The target is a DUF5606 domain-containing protein from Bacteroidota.

Target sequence: MDLSGVLAVSGKPGLYKMVAQNKNGLIVEEMMGDKRFPVYSTHQISALEEISIYTYEEDVPLVEVFEKMHKVLNGELAMSPKSSKNELMSFFEKVLPYYHQEQVYPSDVKKVIQWYNLFHKQGLLKFDDKKEEESPVEAKTDTGEDISEK

Starting nanobody binder, numbered sequentially rather than by an antibody scheme: QVQLVESGGGLVQAGGSLRLSCAASGRSASSLTMGWFRRAPGKEREFVATILWSIDVTFYTDSVKGRFTISRDHAKNTVSLQMNSLRPEDTAVYYCAAAFPFGSPQDEKNVDDWGQGTRVTVSA

Every structure and outcome here is a computational prediction, and none has been tested at the bench.

The first candidate carries S28→E in the binder's CDR1, where the serine hydrogen-bonds to target D59. Placed in the starting design, our first incumbent, this mutation seems unfavorable to predicted binding. The complex can no longer be modeled with confidence, so there are no new contacts to read. Plausibly, exchanging a small hydrogen-bond donor for an acid turns attraction to the aspartate into repulsion.

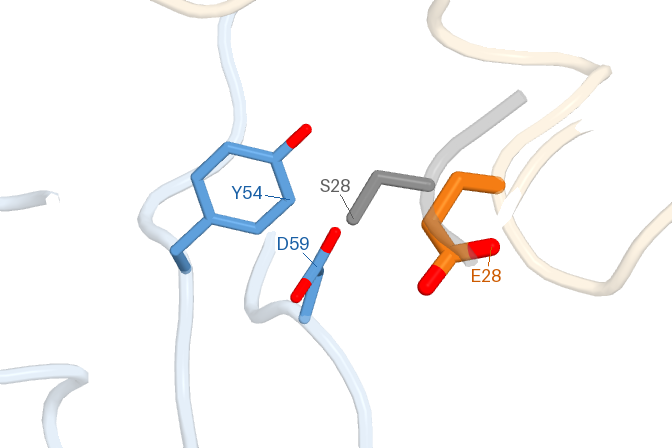
S28→E with target Y54 and D59, showing the old side chain in gray, the new one in orange and target residues in blue. Dashes in these pictures mark polar contacts in a single prediction; some don't hold up in repeat predictions, and the text doesn't count them.

Next is S104→N in CDR3, where the serine only brushes target Q44, I45 and S46. As modeled, it appears to leave binding about the same, and the incumbent stays. The asparagine rests against target I45 and hydrogen-bonds to its backbone. A polar group must shed water to make such a bond, which may cancel the benefit.

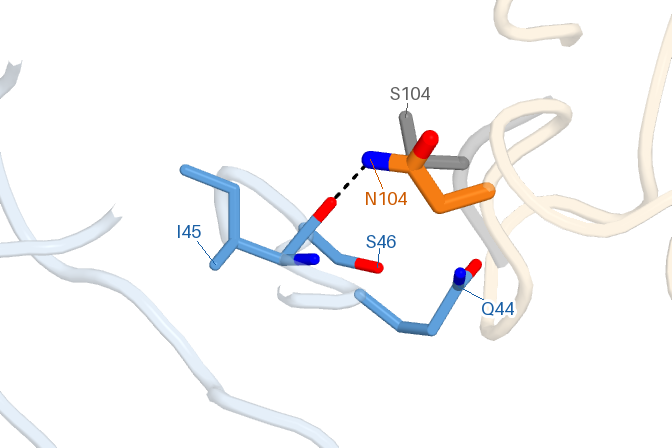
S104→N with target Q44, I45 and S46.

T33→E replaces a CDR1 threonine that hydrogen-bonds to target E50. The computed verdict is essentially no change from the incumbent, which is retained. The glutamate lies against target E50, bringing like charges together. One would expect a penalty, and the contacts do not explain its absence.

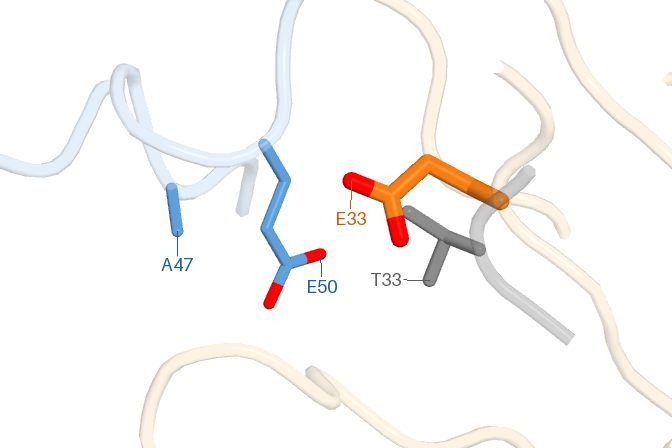
T33→E with target A47 and E50.

F59→N alters a CDR2 phenylalanine that rests against target Y40, S41 and I45. Set against the incumbent, this candidate is a weaker predicted binder and is dropped. No reliable bound arrangement emerges for it. The likely reason is that a small, polar amide cannot cover the surface that the aromatic ring buries.

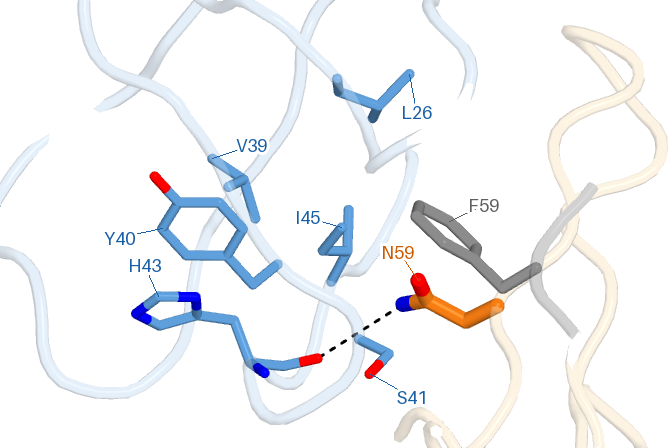
F59→N with target L26, V39, Y40, S41, H43 and I45.

In CDR3, Q106→F replaces a glutamine that leans on target Q44 and hydrogen-bonds to the backbone of target S41, H43 and I45. The candidate shows roughly unchanged binding in the prediction and is not adopted. The side-chain bonds disappear, as does the bond from binder T33 to target E50. However, the binder's backbone now bonds from F106 to target H43, from P101 and G103 to target S46, and from F102 to target K111. The loop may compensate by settling differently.

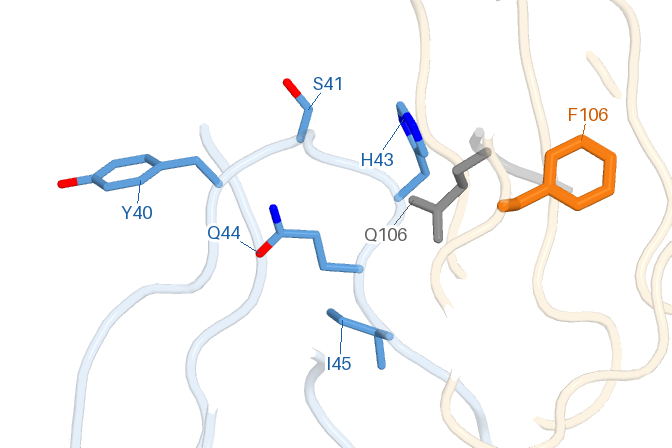
Q106→F with target Y40, S41, H43, Q44 and I45.

S31→F changes a CDR1 serine that makes only glancing contact with target E50 and S52. In terms of predicted binding, it is neither a gain nor a loss, so the incumbent stands. The ring reaches target P61, while binder F59 loses contact with target Y40. These changes may offset each other, or nonpolar contact with P61 may be worth little alone.

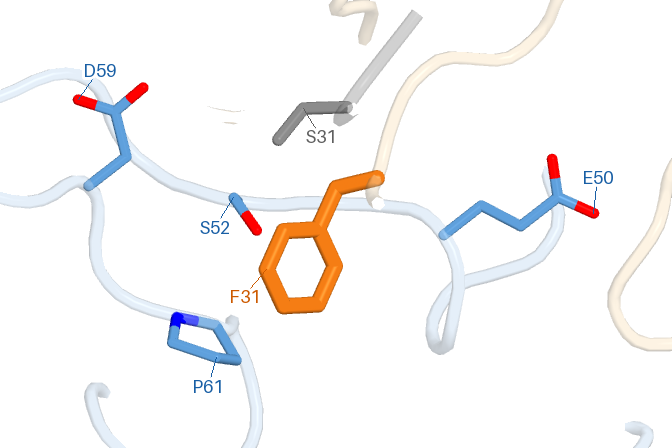
S31→F with target E50, S52, D59 and P61.

S31→R replaces the same serine, at the fringe of target E50 and S52. This mutation seems highly favorable to predicted binding, and the candidate becomes the incumbent. Like phenylalanine, arginine reaches target P61, but it also hydrogen-bonds to target S52 and to the backbone of target E49 and I51. Its advantage probably lies in combining reach with hydrogen-bond donors, along with a positive charge suited to this acidic stretch.

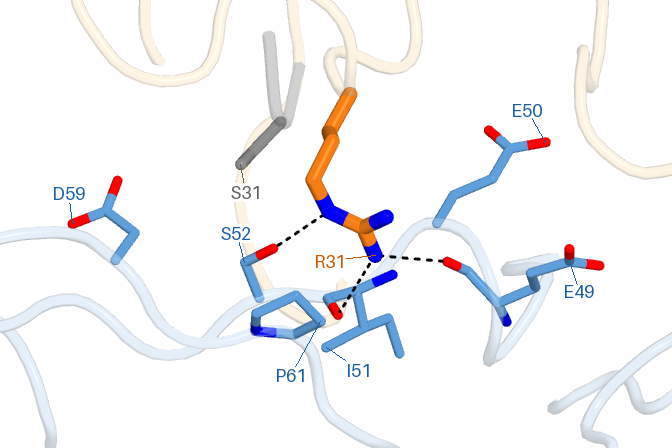
S31→R with target E49, E50, I51, S52, D59 and P61.

With R31 in place, D107→T changes a CDR3 aspartate that sits against target Q44 and hydrogen-bonds to it. The modeled mutation appears to leave binding unaffected and is not carried forward. Threonine scarcely reaches Q44, but binder S104 now bonds to that residue, and the backbone of binder G103 bonds to target S46. Neighbors in the loop apparently make up for the loss.

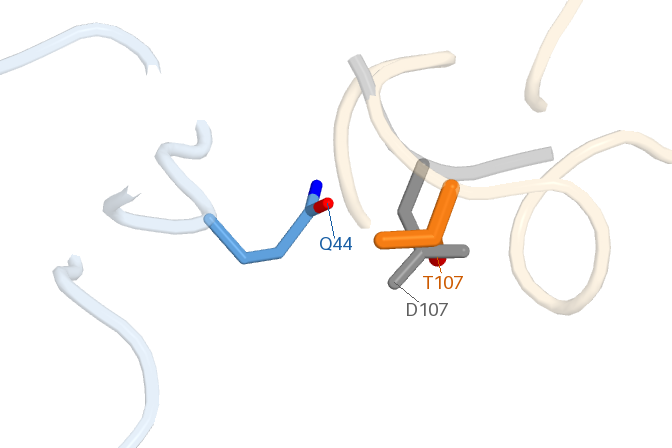
D107→T with target Q44.

D112→A trims a CDR3 aspartate that has no persistent contact with the target. The computed result is an improvement on the incumbent, so A112 joins R31. The alanine just grazes target Y54, and elsewhere binder I55 gains contact with target L7. These contacts explain little. Removing a negative charge may ease the approach to a site rich in acids, or the mutation may alter how CDR3 sits.

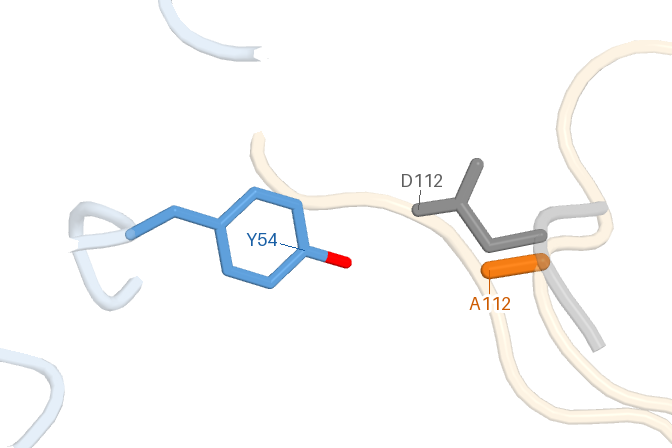
D112→A with target Y54.

L52→F exchanges a CDR2 leucine that lies against target E50. Compared with the incumbent, this candidate is a stronger predicted binder and takes its place, carrying R31, F52 and A112. The ring spans target E50 and I45, and binder S104 gains a hydrogen bond to the I45 backbone. Fuller packing probably outweighs the losses: the contact of binder I55 with target L7, and hydrogen bonds from binder W53 to target E50 and from binder N110 to target Q44.

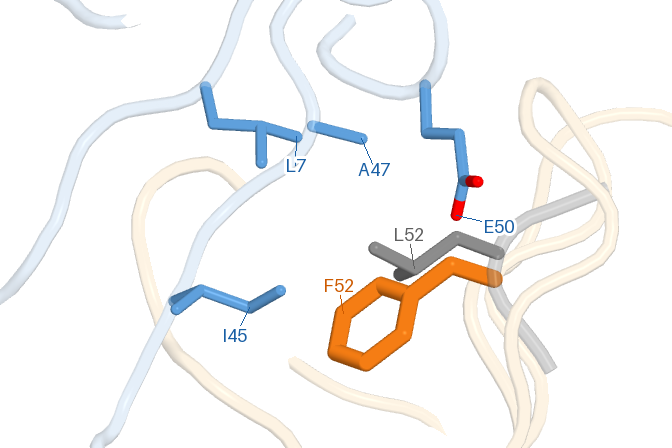
L52→F with target L7, I45, A47 and E50.

F102→Y adds a hydroxyl to a CDR3 ring nestled among target I51, I53, D108, K111, V112 and W115, at a position whose backbone hydrogen-bonds to target S46. The candidate shows greatly reduced predicted binding and is discarded. Of those partners, tyrosine keeps only I53 and D108, although binder W53 regains its bond to target E50. The largely hydrophobic pocket probably cannot accommodate the hydroxyl, which would keep the ring from seating fully.

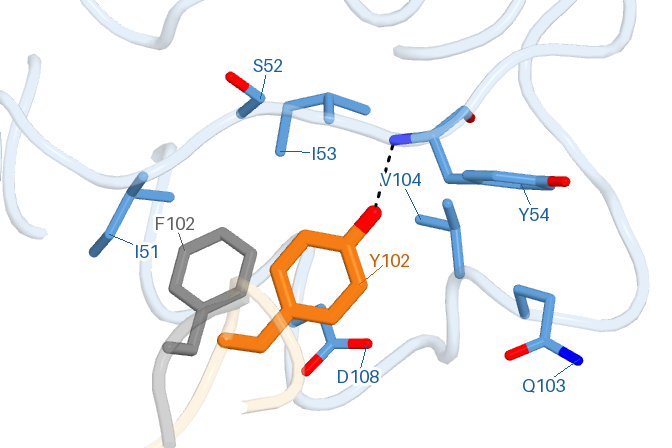
F102→Y with target I51, S52, I53, Y54, Q103, V104 and D108.

In CDR2, W53→R replaces a tryptophan that rests on target E50 and bonds to it through its own backbone. For predicted binding this is a large step backward, and the incumbent holds. Arginine preserves both contacts, but binder R31 loses its bond to the backbone of target E49. That only partly explains so large a drop. The tryptophan may help shape the loops, or the added positive charge may disturb R31.

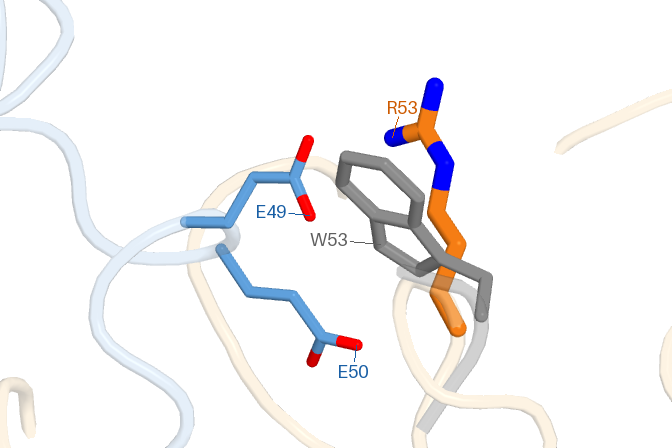
W53→R with target E49 and E50.

R31→S restores the starting residue, removing an arginine that touches target P61 and now hydrogen-bonds to target S52 and the E49 backbone. In the incumbent, this seems unfavorable to predicted binding, so the arginine stays. Serine keeps only the bond to S52. Added contact between binder S28 and target D59, and a bond from binder W53 to target E50, apparently do not compensate. This again suggests that position 31 benefits from a long donor.

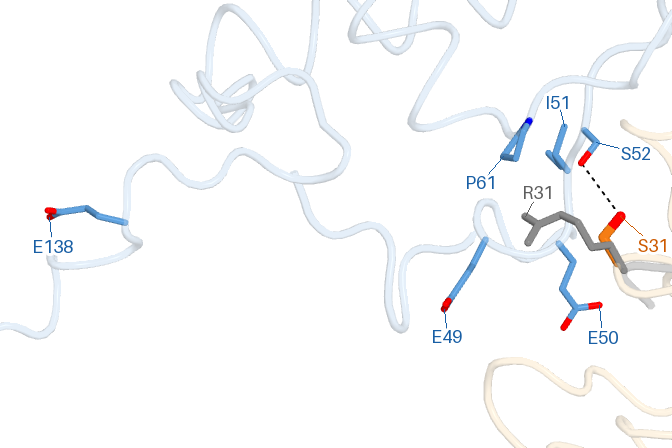
R31→S with target E49, E50, I51, S52, P61 and E138.

P101→I changes a CDR3 proline lying against target S52 and Y54. As modeled, it appears to impair binding severely, and it is set aside. Isoleucine keeps Y54 but loses S52, while binder R27, S28 and W53 add contacts with target E57, D59 and E50, respectively. Proline restricts the backbone, so its value here may lie in positioning the adjacent F102 for its pocket.

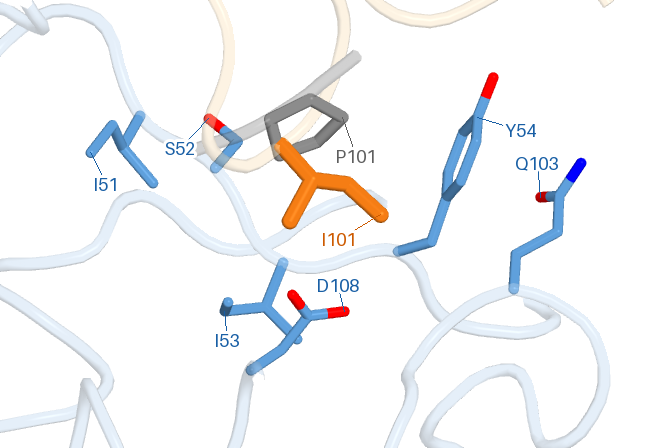
P101→I with target I51, S52, I53, Y54, Q103 and D108.

V57→L lengthens a CDR2 side chain that touches target L26. Set against the incumbent, the candidate is predicted to bind more weakly, and valine is retained. Leucine touches both target Q21 and L26, and binder S28 gains contact with target D59, but binder Q106 no longer rests on target Q44. The extra bulk may shift the binder out of its best fit, though the contacts do not settle this.

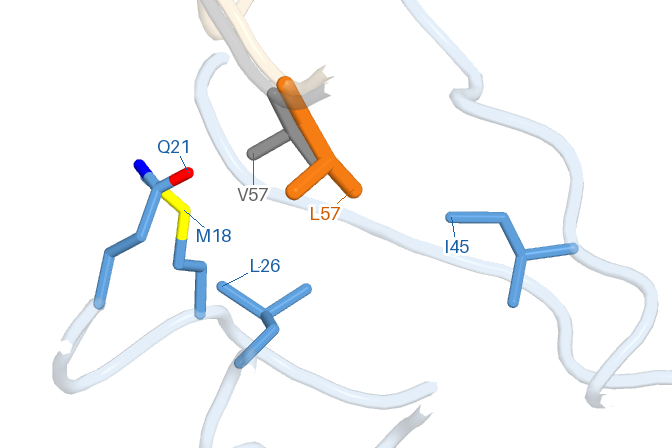
V57→L with target M18, Q21, L26 and I45.

Nearby in CDR2, I55→W replaces an isoleucine in contact with target M18. This candidate shows sharply reduced binding in the prediction and is not kept. Tryptophan still meets M18, but binder S54 lets go of target E50 and bonds to E49 instead, and binder F102 loses target K111. The large ring probably does not fit without displacing other parts of the interface.

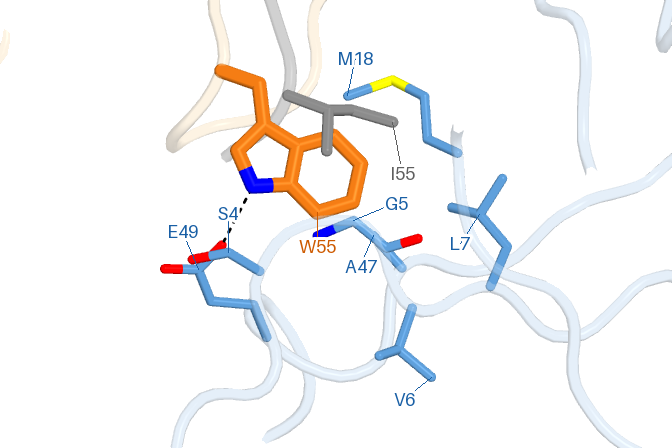
I55→W with target S4, G5, V6, L7, M18, A47 and E49.

F100→I swaps a CDR3 phenylalanine that, in the incumbent, only skims target Y54. The mutation is neither a gain nor a loss for predicted binding, and the incumbent remains. Isoleucine touches Y54 just as lightly, and binder R27 picks up contact with target E57. The aromatic ring therefore seems dispensable here, at least when another hydrophobic side chain replaces it.

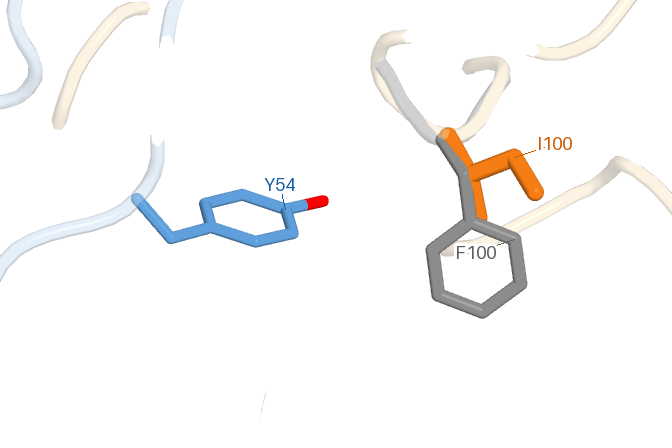
F100→I with target Y54.

N110→T changes a CDR3 asparagine that now has only slight contact with target Q44. Placed in the incumbent, it seems inconsequential for predicted binding and is not adopted. Threonine makes no lasting contact with the target, while the backbone of binder G103 gains a bond to target S46. This position probably has little interaction to lose.

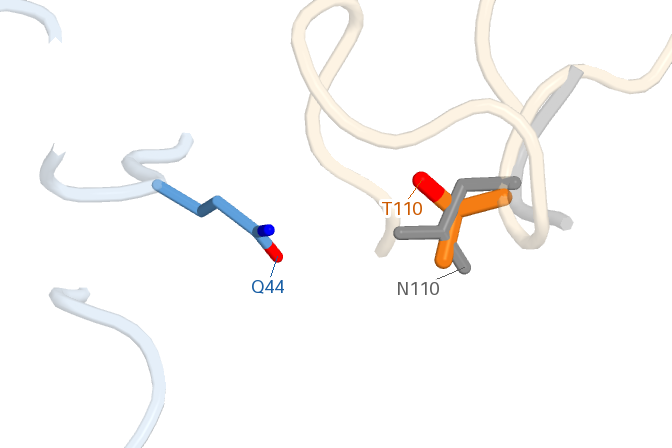
N110→T with target Q44.

The best design of the series carries S31→R, L52→F and D112→A. It is predicted to bind far better than the starting nanobody, and its interface is modeled with confidence.

Final sequence: QVQLVESGGGLVQAGGSLRLSCAASGRSASRLTMGWFRRAPGKEREFVATIFWSIDVTFYTDSVKGRFTISRDHAKNTVSLQMNSLRPEDTAVYYCAAAFPFGSPQDEKNVADWGQGTRVTVSA

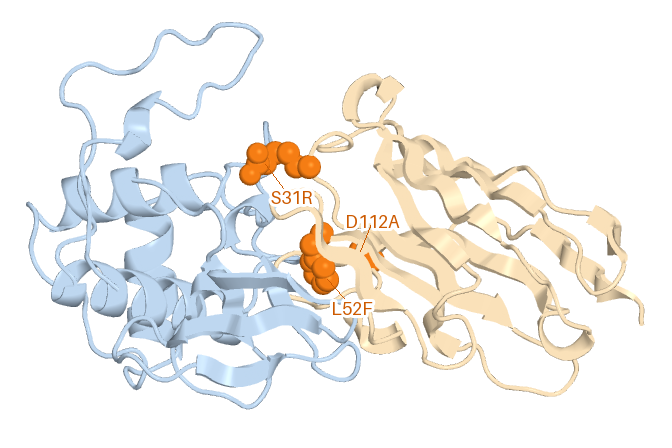
The whole final complex, with the target in pale blue, the binder in pale orange and the mutated side chains R31, F52 and A112 as orange spheres.

Taken together, the predictions favor a binder with closely fitted hydrophobic side chains. In CDR3 that means phenylalanine at 102, in the pocket around target I51, I53, V112 and W115, with proline before it at 101. In CDR2 it means phenylalanines at 52 and 59 against target I45, tryptophan at 53 beside target E50, and compact, branched I55 and V57 against target M18 and L26.

Along the target's acidic stretch, the predictions favor well-placed hydrogen-bond donors: above all arginine at binder position 31, reaching target S52 and the E49 backbone, and serine at 28 beside target D59. Binder R27 forms a salt bridge with that aspartate and binder S54 bonds to target E50, but no candidate tests either position. Alanine is preferred to aspartate at binder position 112, while positions 33, 100, 104, 106, 107 and 110 each tolerate the one substitution tried.

The changes to avoid in the binder, according to these predictions, are a hydroxyl on the ring at 102, isoleucine for the proline at 101, extra bulk at 55 or 57, a small polar residue at 59, an acid at 28 and a short serine at 31. Nor is positive charge a general answer to the target's acids: arginine is strongly favored at 31 and strongly disfavored at 53.